The target is GrdX, a protein from the bacterial family Clostridiaceae, and the sequence used here may be just one domain of it. Its binding site combines loops with neighbouring helices and mixes hydrophobic and charged side chains.

Target sequence: MVVTNNPMVKKELEGSLIPLLWVEGDYEAVLRKVRDLVHTGHQIISHPLVGSIKPYETPYRTVVISDWADSLHMTSLQTLEQVFSLLNSFKGKDGKLNSLRTYRDEDLPDLQLIDLDLIKPVMDRGSKEKQDEIRE

The starting design is a 73-residue minibinder: SELEKYFREELPRQMKYIKTLMLIARRNGEDFEVAADFAFLIFLMVHGLDKISPKRREKFRKIFVSAVRKALQ

In silico complex, binder last:
């Protein structure tokens, strides 16, 4: 399952059997949705910070998680705790970012493409459980 | 080692993306050393290598930052 706010990823998956979860919101909104799904038993397939140099340097994020939910996955929980600890280091006591994040319109296509290119090789891996089912 | 293999194989693959993001950060007035150190931290976290010894971490930080600086020349 591909969790994203990136319109280029959404377009790439049009007509695909790969499940898409569209997130209305910013960079952090995608990561909060992934955290919520991990707490219901989904596993992270792609690291939430892949291809980043600093959180919030891009408005776009895409994360691949399992299509299925099972018991809580400790590694995924620990990964998200590290991720949110890092994100929180950029915030003040009021929970707001310490500095404004602005993105130039001319950079947005490059930022979308970087996000897509990094995730494209693994976008279909959320269905691995279905492929690994024991044959009868 | 697996870390040396990752640096040999994965860093060059990601370097074009790191370069683009670093150029945007530089245009936004961010300090090179600060941005490169964050990129290294995230590279370690992404690859599950954030728990390596301080000696190995410093060795590979120098390699990483040098590679980024060279890519921006």
């Amino acid at each position: 399952m591909v969790v994203t706010n990136n319109p280029m990823v959404k377009k790439e998956l049009e007509g695909s059997l790969i499940p898409l979860l569209w997130v209305e919101g910013d960079y952090e909104a995608v990561l909060r949705k992934v955290r919520d799904l991990v707490h219901t038993g989904h596993q992270i397939i792609s690291h939430p910070l892949v291809g980043s140099i600093k959180p919030y340097e891009t408005p776009y994020r895409t994360v691949v998680i399992s299509d299925w939910a099972d018991s809580l996955h400790m590694t995924s929980l620990q990964t998200l705790e590290q991720v949110f600890s890092l994100l929180n280091s950029f915030k003040g006591k009021d929970g707001k970012l310490n500095s404004l994040r602005t993105y130039r319109d001319e950079d947005l296509p490059d930022l979308q493409l970087i996000d897509l290119d990094l995730i494209k090789p693994v976008m279909d891996r959320g269905s691995k459980e279905k492929q690994d089912e024991i044959r009868e | 080692s697996e870390l040396e293999k990752y640096f040999r194989e994965e860093l060059p693959r990601q370097m074009k993306y790191i370069k683009t993001l670093m150029l945007i950060a530089r245009r936004n007035g961010e300090d090179f050393e600060v941005a490169a150190d964050f990129a290294f931290l995230i590279f370690l976290m992404v690859h599950g290598l954030d728990k390596i010894s301080p000696k190995r971490r410093e060795k590979f930080r120098k390699i990483f930052v040098s590679a980024v600086r060279k890519a921006l020349q």

All structures and binding outcomes described here come from computation, and none has been measured.

The binder's first helix lays Tyr17, Thr20, Leu21 and Ile24 along the target helix running through Asp107, Leu111, Ile114, Asp117 and Leu118. Its second helix meets the target loop around Ile53 and Lys54, along with the helix carrying Gln82, Leu86 and Phe90. Each mutant is made from, and compared with, the best design so far, called the incumbent. The starting design is the first incumbent.

The A39L mutant is predicted to come out behind the incumbent. The binder's Ala39, in the second helix, rests against the target's Ile53, and their backbones share a hydrogen bond. With leucine, the complex cannot be modelled reliably. Backbones must come close to bond, so there is probably little room for a larger side chain.

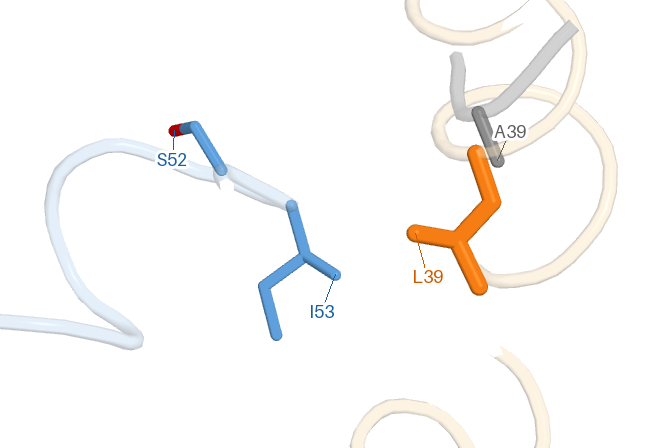
A39L beside the target's Ser52 and Ile53, with the old side chain in gray, the new one in orange and target residues in blue. Each close-up shows one of several predicted models, with close polar atoms joined by dashes; the text goes by what most predictions agree on, which may be fewer bonds.

Judged against the incumbent, the F38L mutant's predicted hold on the target is neither firmer nor looser. Phe38, in the binder's second helix, lies against the target's Lys54 and Phe90, and leucine reaches both too, although the binder's Asp50 loses its hydrogen bond to the target's Gln82. An aromatic ring is apparently not essential for these contacts. The incumbent stays.

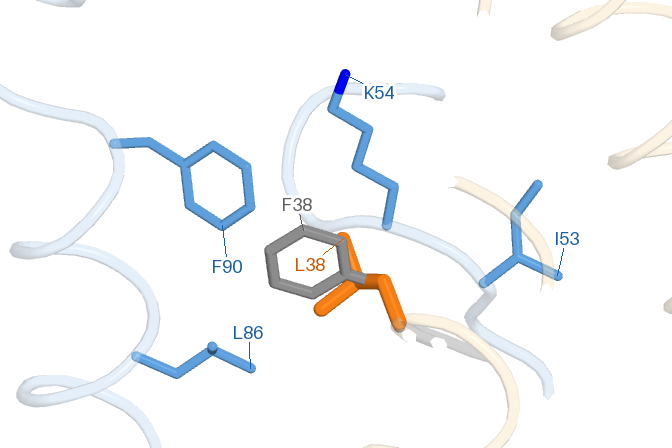
F38L with the target's Ile53, Lys54, Leu86 and Phe90.

With M45Y, the binder's computed affinity falls. Met45, further along the second helix, nestles against the target's Gln82 and Leu86, whereas the tyrosine mutant has no dependable placement. Methionine is slim and flexible, and a broad, rigid ring may be unable to follow the same path.

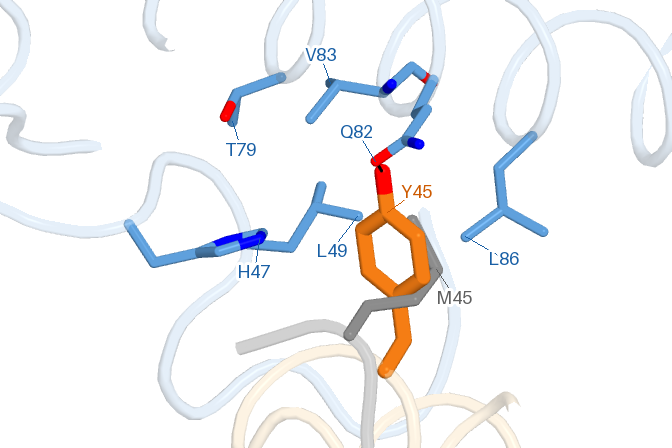
M45Y with the target's His47, Leu49, Thr79, Gln82, Val83 and Leu86.

When Y17F, I42V and V46L are combined, binding is expected to decrease sharply. In the incumbent, Tyr17 covers the target's Ile114, Asp117 and Leu118. On the second helix, Ile42 touches the target's Leu49, Ser52, Ile53, Lys54 and Leu86, and Val46 meets its His47, Leu49 and Val50. The mutant's binding mode is uncertain. Each mutation looks conservative, but together they reshape much of the interface, and this result cannot apportion the blame.

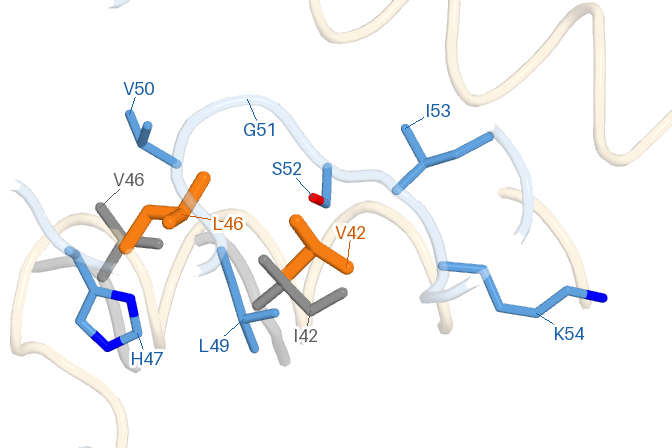
I42V and V46L, with the mutant laid onto the earlier design's pose, beside target residues His47 and Leu49 through Lys54.

The Y17K mutant's affinity is estimated to be far lower than the incumbent's. Lysine might seem a natural partner for the target's Asp117, but no trustworthy complex emerges. The likely cost is the loss of a flat ring over the target's Ile114 and Leu118, hydrophobic surfaces poorly served by a flexible, charged chain.

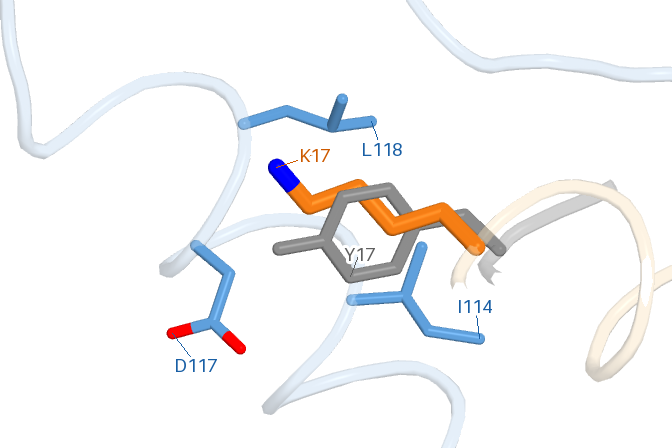
Y17K with the target's Ile114, Asp117 and Leu118.

Given A39Y, the binder is predicted to bind worse. As with leucine, the snug approach of Ala39 to the target's Ile53 gives way to an unreliable model. Since aliphatic and aromatic replacements both lose, bulk is the simplest explanation.

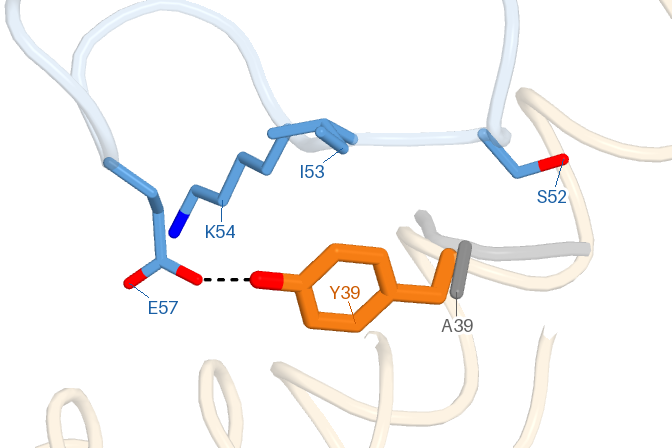
A39Y with the target's Ser52, Ile53, Lys54 and Glu57.

The F38Y mutant is predicted to come out ahead of the incumbent. Tyrosine keeps phenylalanine's contacts with the target's Lys54 and Phe90 and also reaches its Leu86. The slightly longer side chain seems to fill this spot more completely, though no hydrogen bond is seen for its hydroxyl. This mutant becomes the incumbent.

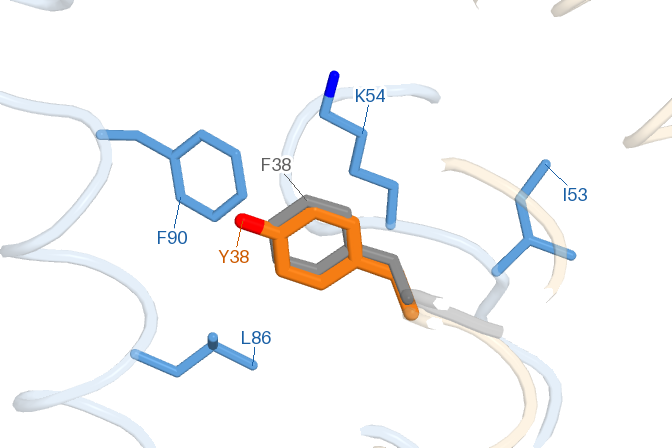
F38Y with the target's Ile53, Lys54, Leu86 and Phe90.

Against this new incumbent, the Y38I mutant's modelled grip is looser. Isoleucine still touches the target's Lys54 and Phe90 but gives up Leu86. Its contacts resemble those of phenylalanine and leucine, supporting the idea that tyrosine's advantage lies in its reach.

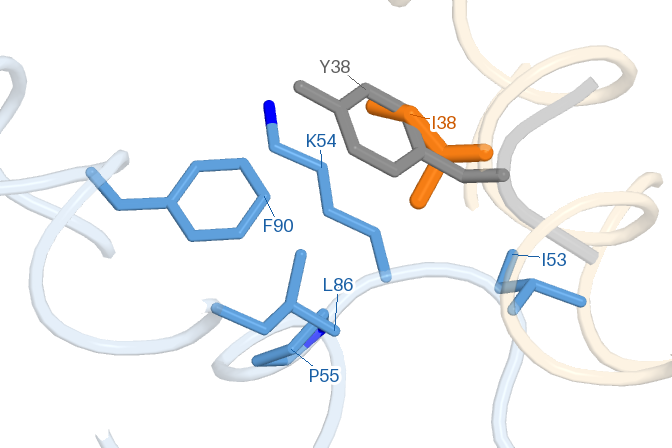
Y38I with the target's Ile53, Lys54, Pro55, Leu86 and Phe90.

With Q14E, predicted affinity falls. Gln14, in the binder's first helix, only grazes the target's Leu118, and glutamate instead brushes the target's Gly51. Such faint contacts do not explain the loss, although a new negative charge may be unwelcome at this edge.

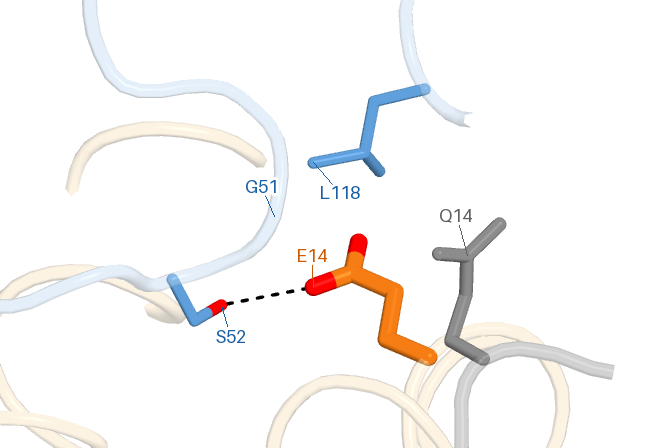
Q14E with the target's Gly51, Ser52 and Leu118.

For the Y17D mutant, binding is expected to decrease greatly. Tyrosine's contacts with the target's Ile114, Asp117 and Leu118 give way to a complex that cannot be placed with confidence. Aspartate is short and could repel Asp117, but because lysine also fares badly, the missing ring is the more plausible shared cause.

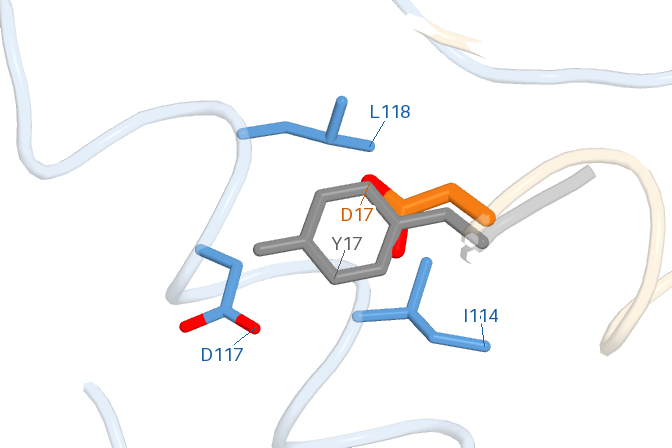
Y17D with the target's Ile114, Asp117 and Leu118.

The Y38A mutant's affinity is estimated to be much lower than the incumbent's. Alanine retains the target's Lys54 but loses both Leu86 and Phe90. The penalty exceeds that for isoleucine, which still reaches Phe90, suggesting that covering this hydrophobic patch is the main job of position 38.

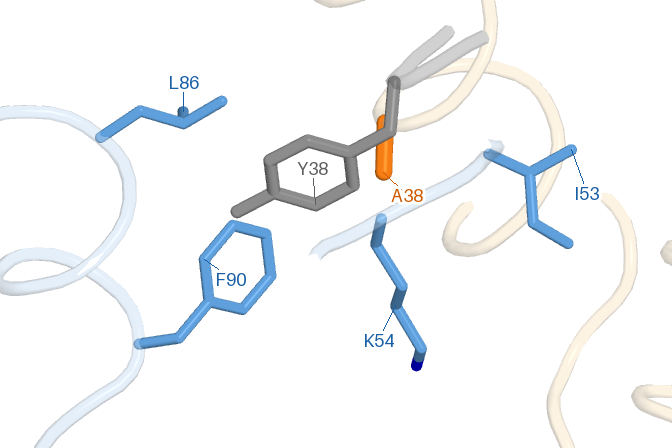
Y38A with the target's Ile53, Lys54, Leu86 and Phe90.

Given E30D, A35T and A39G together, the binder is predicted to bind better. In the loop between its helices, Glu30 forms a salt bridge with the target's Lys54 while sitting near the like-charged Glu57. Aspartate keeps both relationships and adds a salt bridge to the target's Arg101. In the second helix, Thr35 settles against the target's Ile53, which alanine scarcely reached. Gly39 gives up side-chain packing with Ile53 but preserves the backbone hydrogen bond. Any of these mutations could account for the gain, and all three carry forward in the new incumbent.

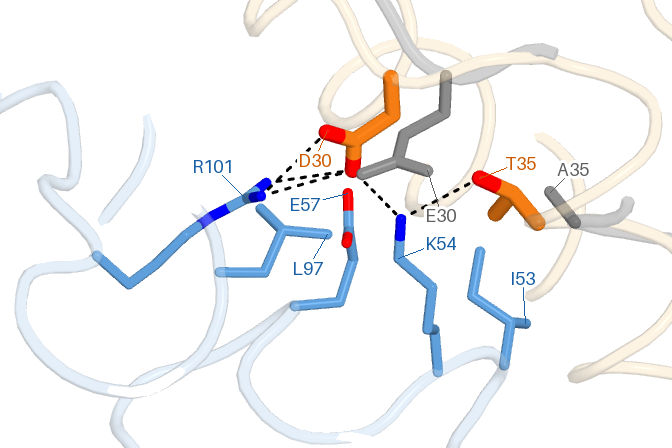
E30D and A35T with the target's Ile53, Lys54, Glu57, Leu97 and Arg101.

The D50F mutant is expected to finish behind the incumbent. Asp50, in a binder loop after the second helix, makes only glancing contact with the target's Gln82 at this stage, while phenylalanine lies firmly against it. More contact need not help: a hydrophobic ring is probably a poor match for a polar amide, and it cannot form the hydrogen bond that aspartate sometimes makes.

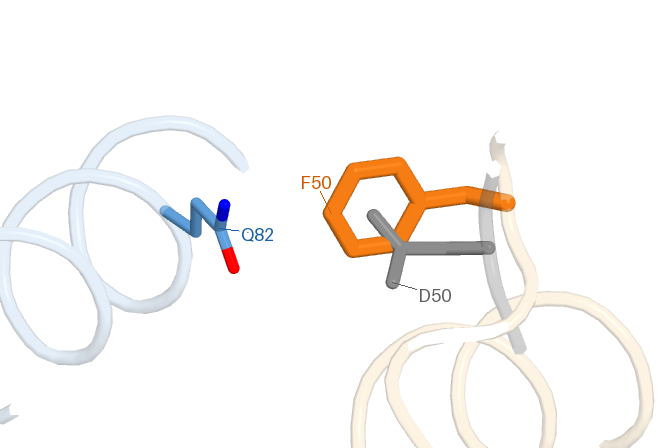
D50F beside the target's Gln82.

With Y17F made on its own, the predicted hold on the target is looser. Phenylalanine touches the target's Ile114, Asp117 and Leu118 just as tyrosine does, so the contacts leave the result unexplained. The only chemical difference is the hydroxyl, which may suit the polar surroundings of Asp117, though no hydrogen bond is identified.

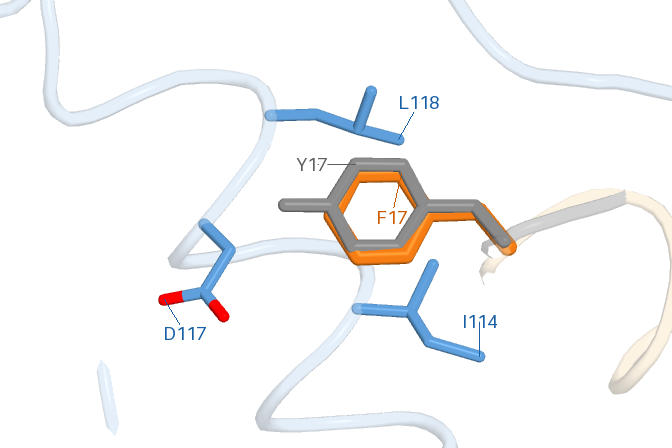
Y17F with the target's Ile114, Asp117 and Leu118.

With L21S, computed affinity drops. Leu21, in the binder's first helix, spans the target's Ile53 and Ile114, connecting the loop and helix portions of the site. Serine keeps only Ile53. It is presumably too small and polar to fill the hydrophobic space between them.

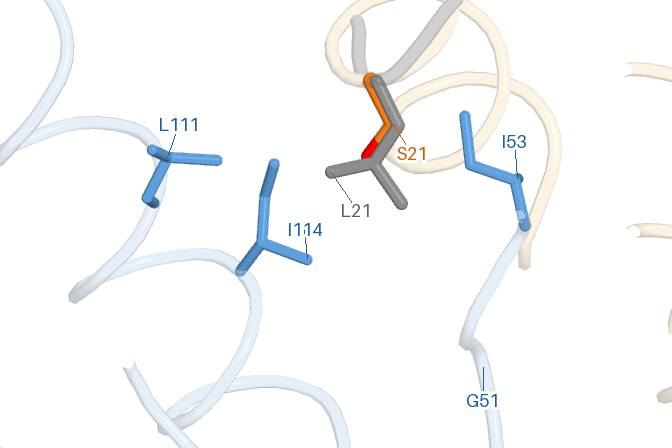
L21S with the target's Gly51, Ile53, Leu111 and Ile114.

For the D30N mutant, binding is expected to increase. The binder's Asp30 has salt bridges to the target's Lys54 and Arg101 but lies close to the negative Glu57. Asparagine trades those bridges for hydrogen bonds to Lys54 and Glu57, and the binder's Ile42 gains contact with the target's Pro55. A neutral amide both donates and accepts hydrogen bonds, so it can partner neighbours of opposite charge, which apparently outweighs the lost salt bridges. This mutant becomes the incumbent.

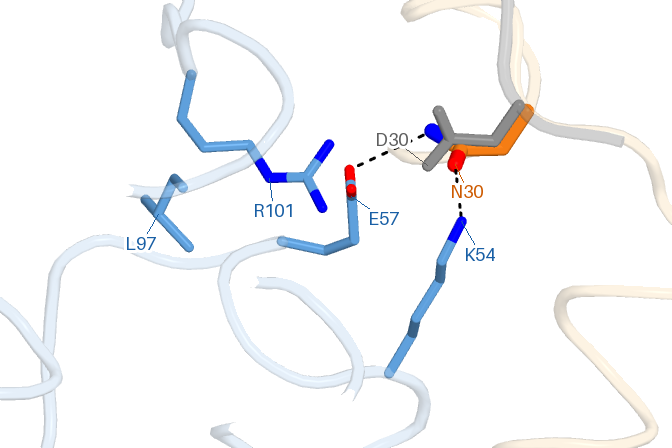
D30N with the target's Lys54, Glu57, Leu97 and Arg101.

When Y17F is made in this background, affinity is estimated to be far lower than the incumbent's. Phenylalanine keeps the target's Ile114 and Asp117 but now loses Leu118. That may explain the larger penalty, and it hints that the hydroxyl helps seat the ring. The same mutation can cost different amounts as the rest of the binder changes.

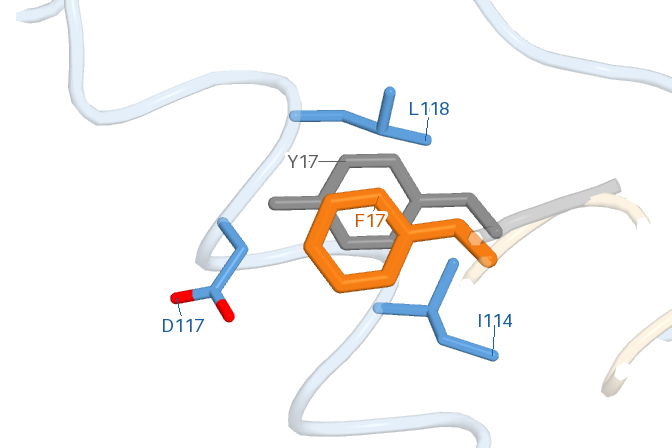
Y17F in the Asn30 design, with the target's Ile114, Asp117 and Leu118.

Given L41Q, the binder is predicted to bind worse. Leu41, in the second helix, merely skims the target's Leu86, and so does glutamine, so the contacts offer no explanation. Leucine may help support the binder's own helix.

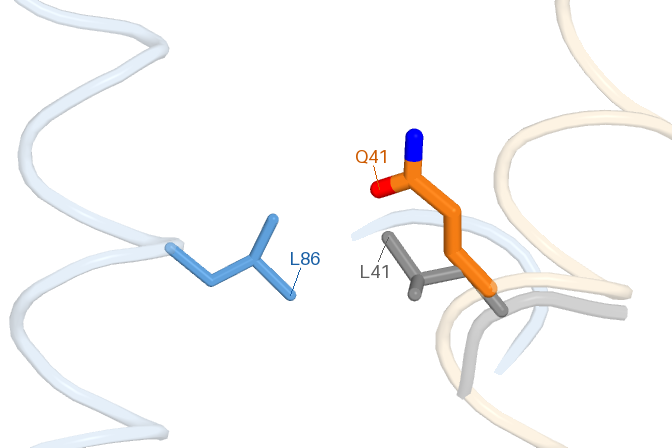
L41Q beside the target's Leu86.

Made in the current incumbent, Q14E is predicted to come out behind. Gln14 now has no consistent target contact, while glutamate lightly brushes the target's Val50 and Gly51. Elsewhere, the binder's Ile18 gains contact with the target's Ile53, but Tyr38 loses Leu86. A small shift of the whole binder may therefore be costing it the contact that distinguishes tyrosine at position 38.

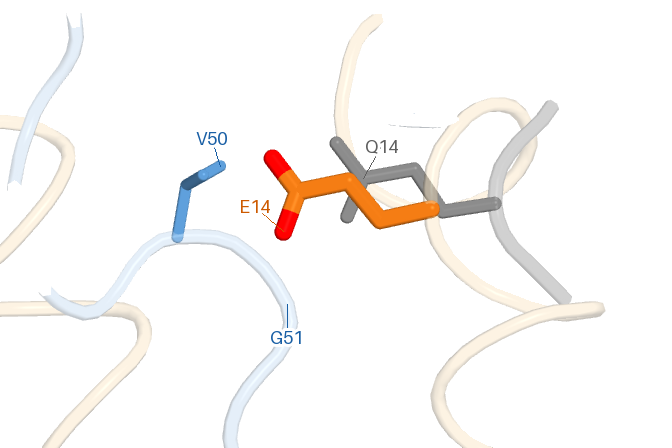
Q14E in the Asn30 design, with the target's Val50 and Gly51.

The best design overall is therefore the D30N mutant, which differs from the start by E30N, A35T, F38Y and A39G. Its predicted binding is far better than the starting design's, and its interface is modelled with confidence.

Final sequence: SELEKYFREELPRQMKYIKTLMLIARRNGNDFEVTADYGFLIFLMVHGLDKISPKRREKFRKIFVSAVRKALQ

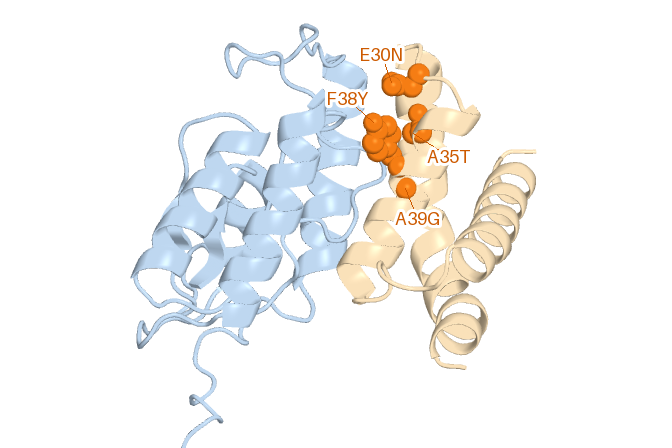
The whole final complex, with the target in pale blue, the binder in pale orange and the side chains that differ from the start as orange spheres.

For this target, the predictions favor a binder with a tyrosine anchor on each helix: Tyr17 over the target's Ile114, Asp117 and Leu118, and Tyr38 reaching its Lys54, Leu86 and Phe90. Between them, they favor hydrophobic Leu21 spanning the target's Ile53 and Ile114, and a very small residue at 39, where the backbone bonds to Ile53. Thr35 also meets Ile53, though neither it nor Gly39 is tested alone. At position 30, a neutral amide is preferred to an acid between the target's Lys54 and Glu57. The binder's Ile42, Met45 and Val46 cover the area around the target's Leu49, while Arg27 pairs with the target's Asp107 and Asp50 with its Gln82. The predictions argue against bulk at 39, the aromatic replacements tried at 45 and 50, small residues at 21 and 38, glutamate at 14, glutamine at 41, and charge or even loss of the hydroxyl at 17.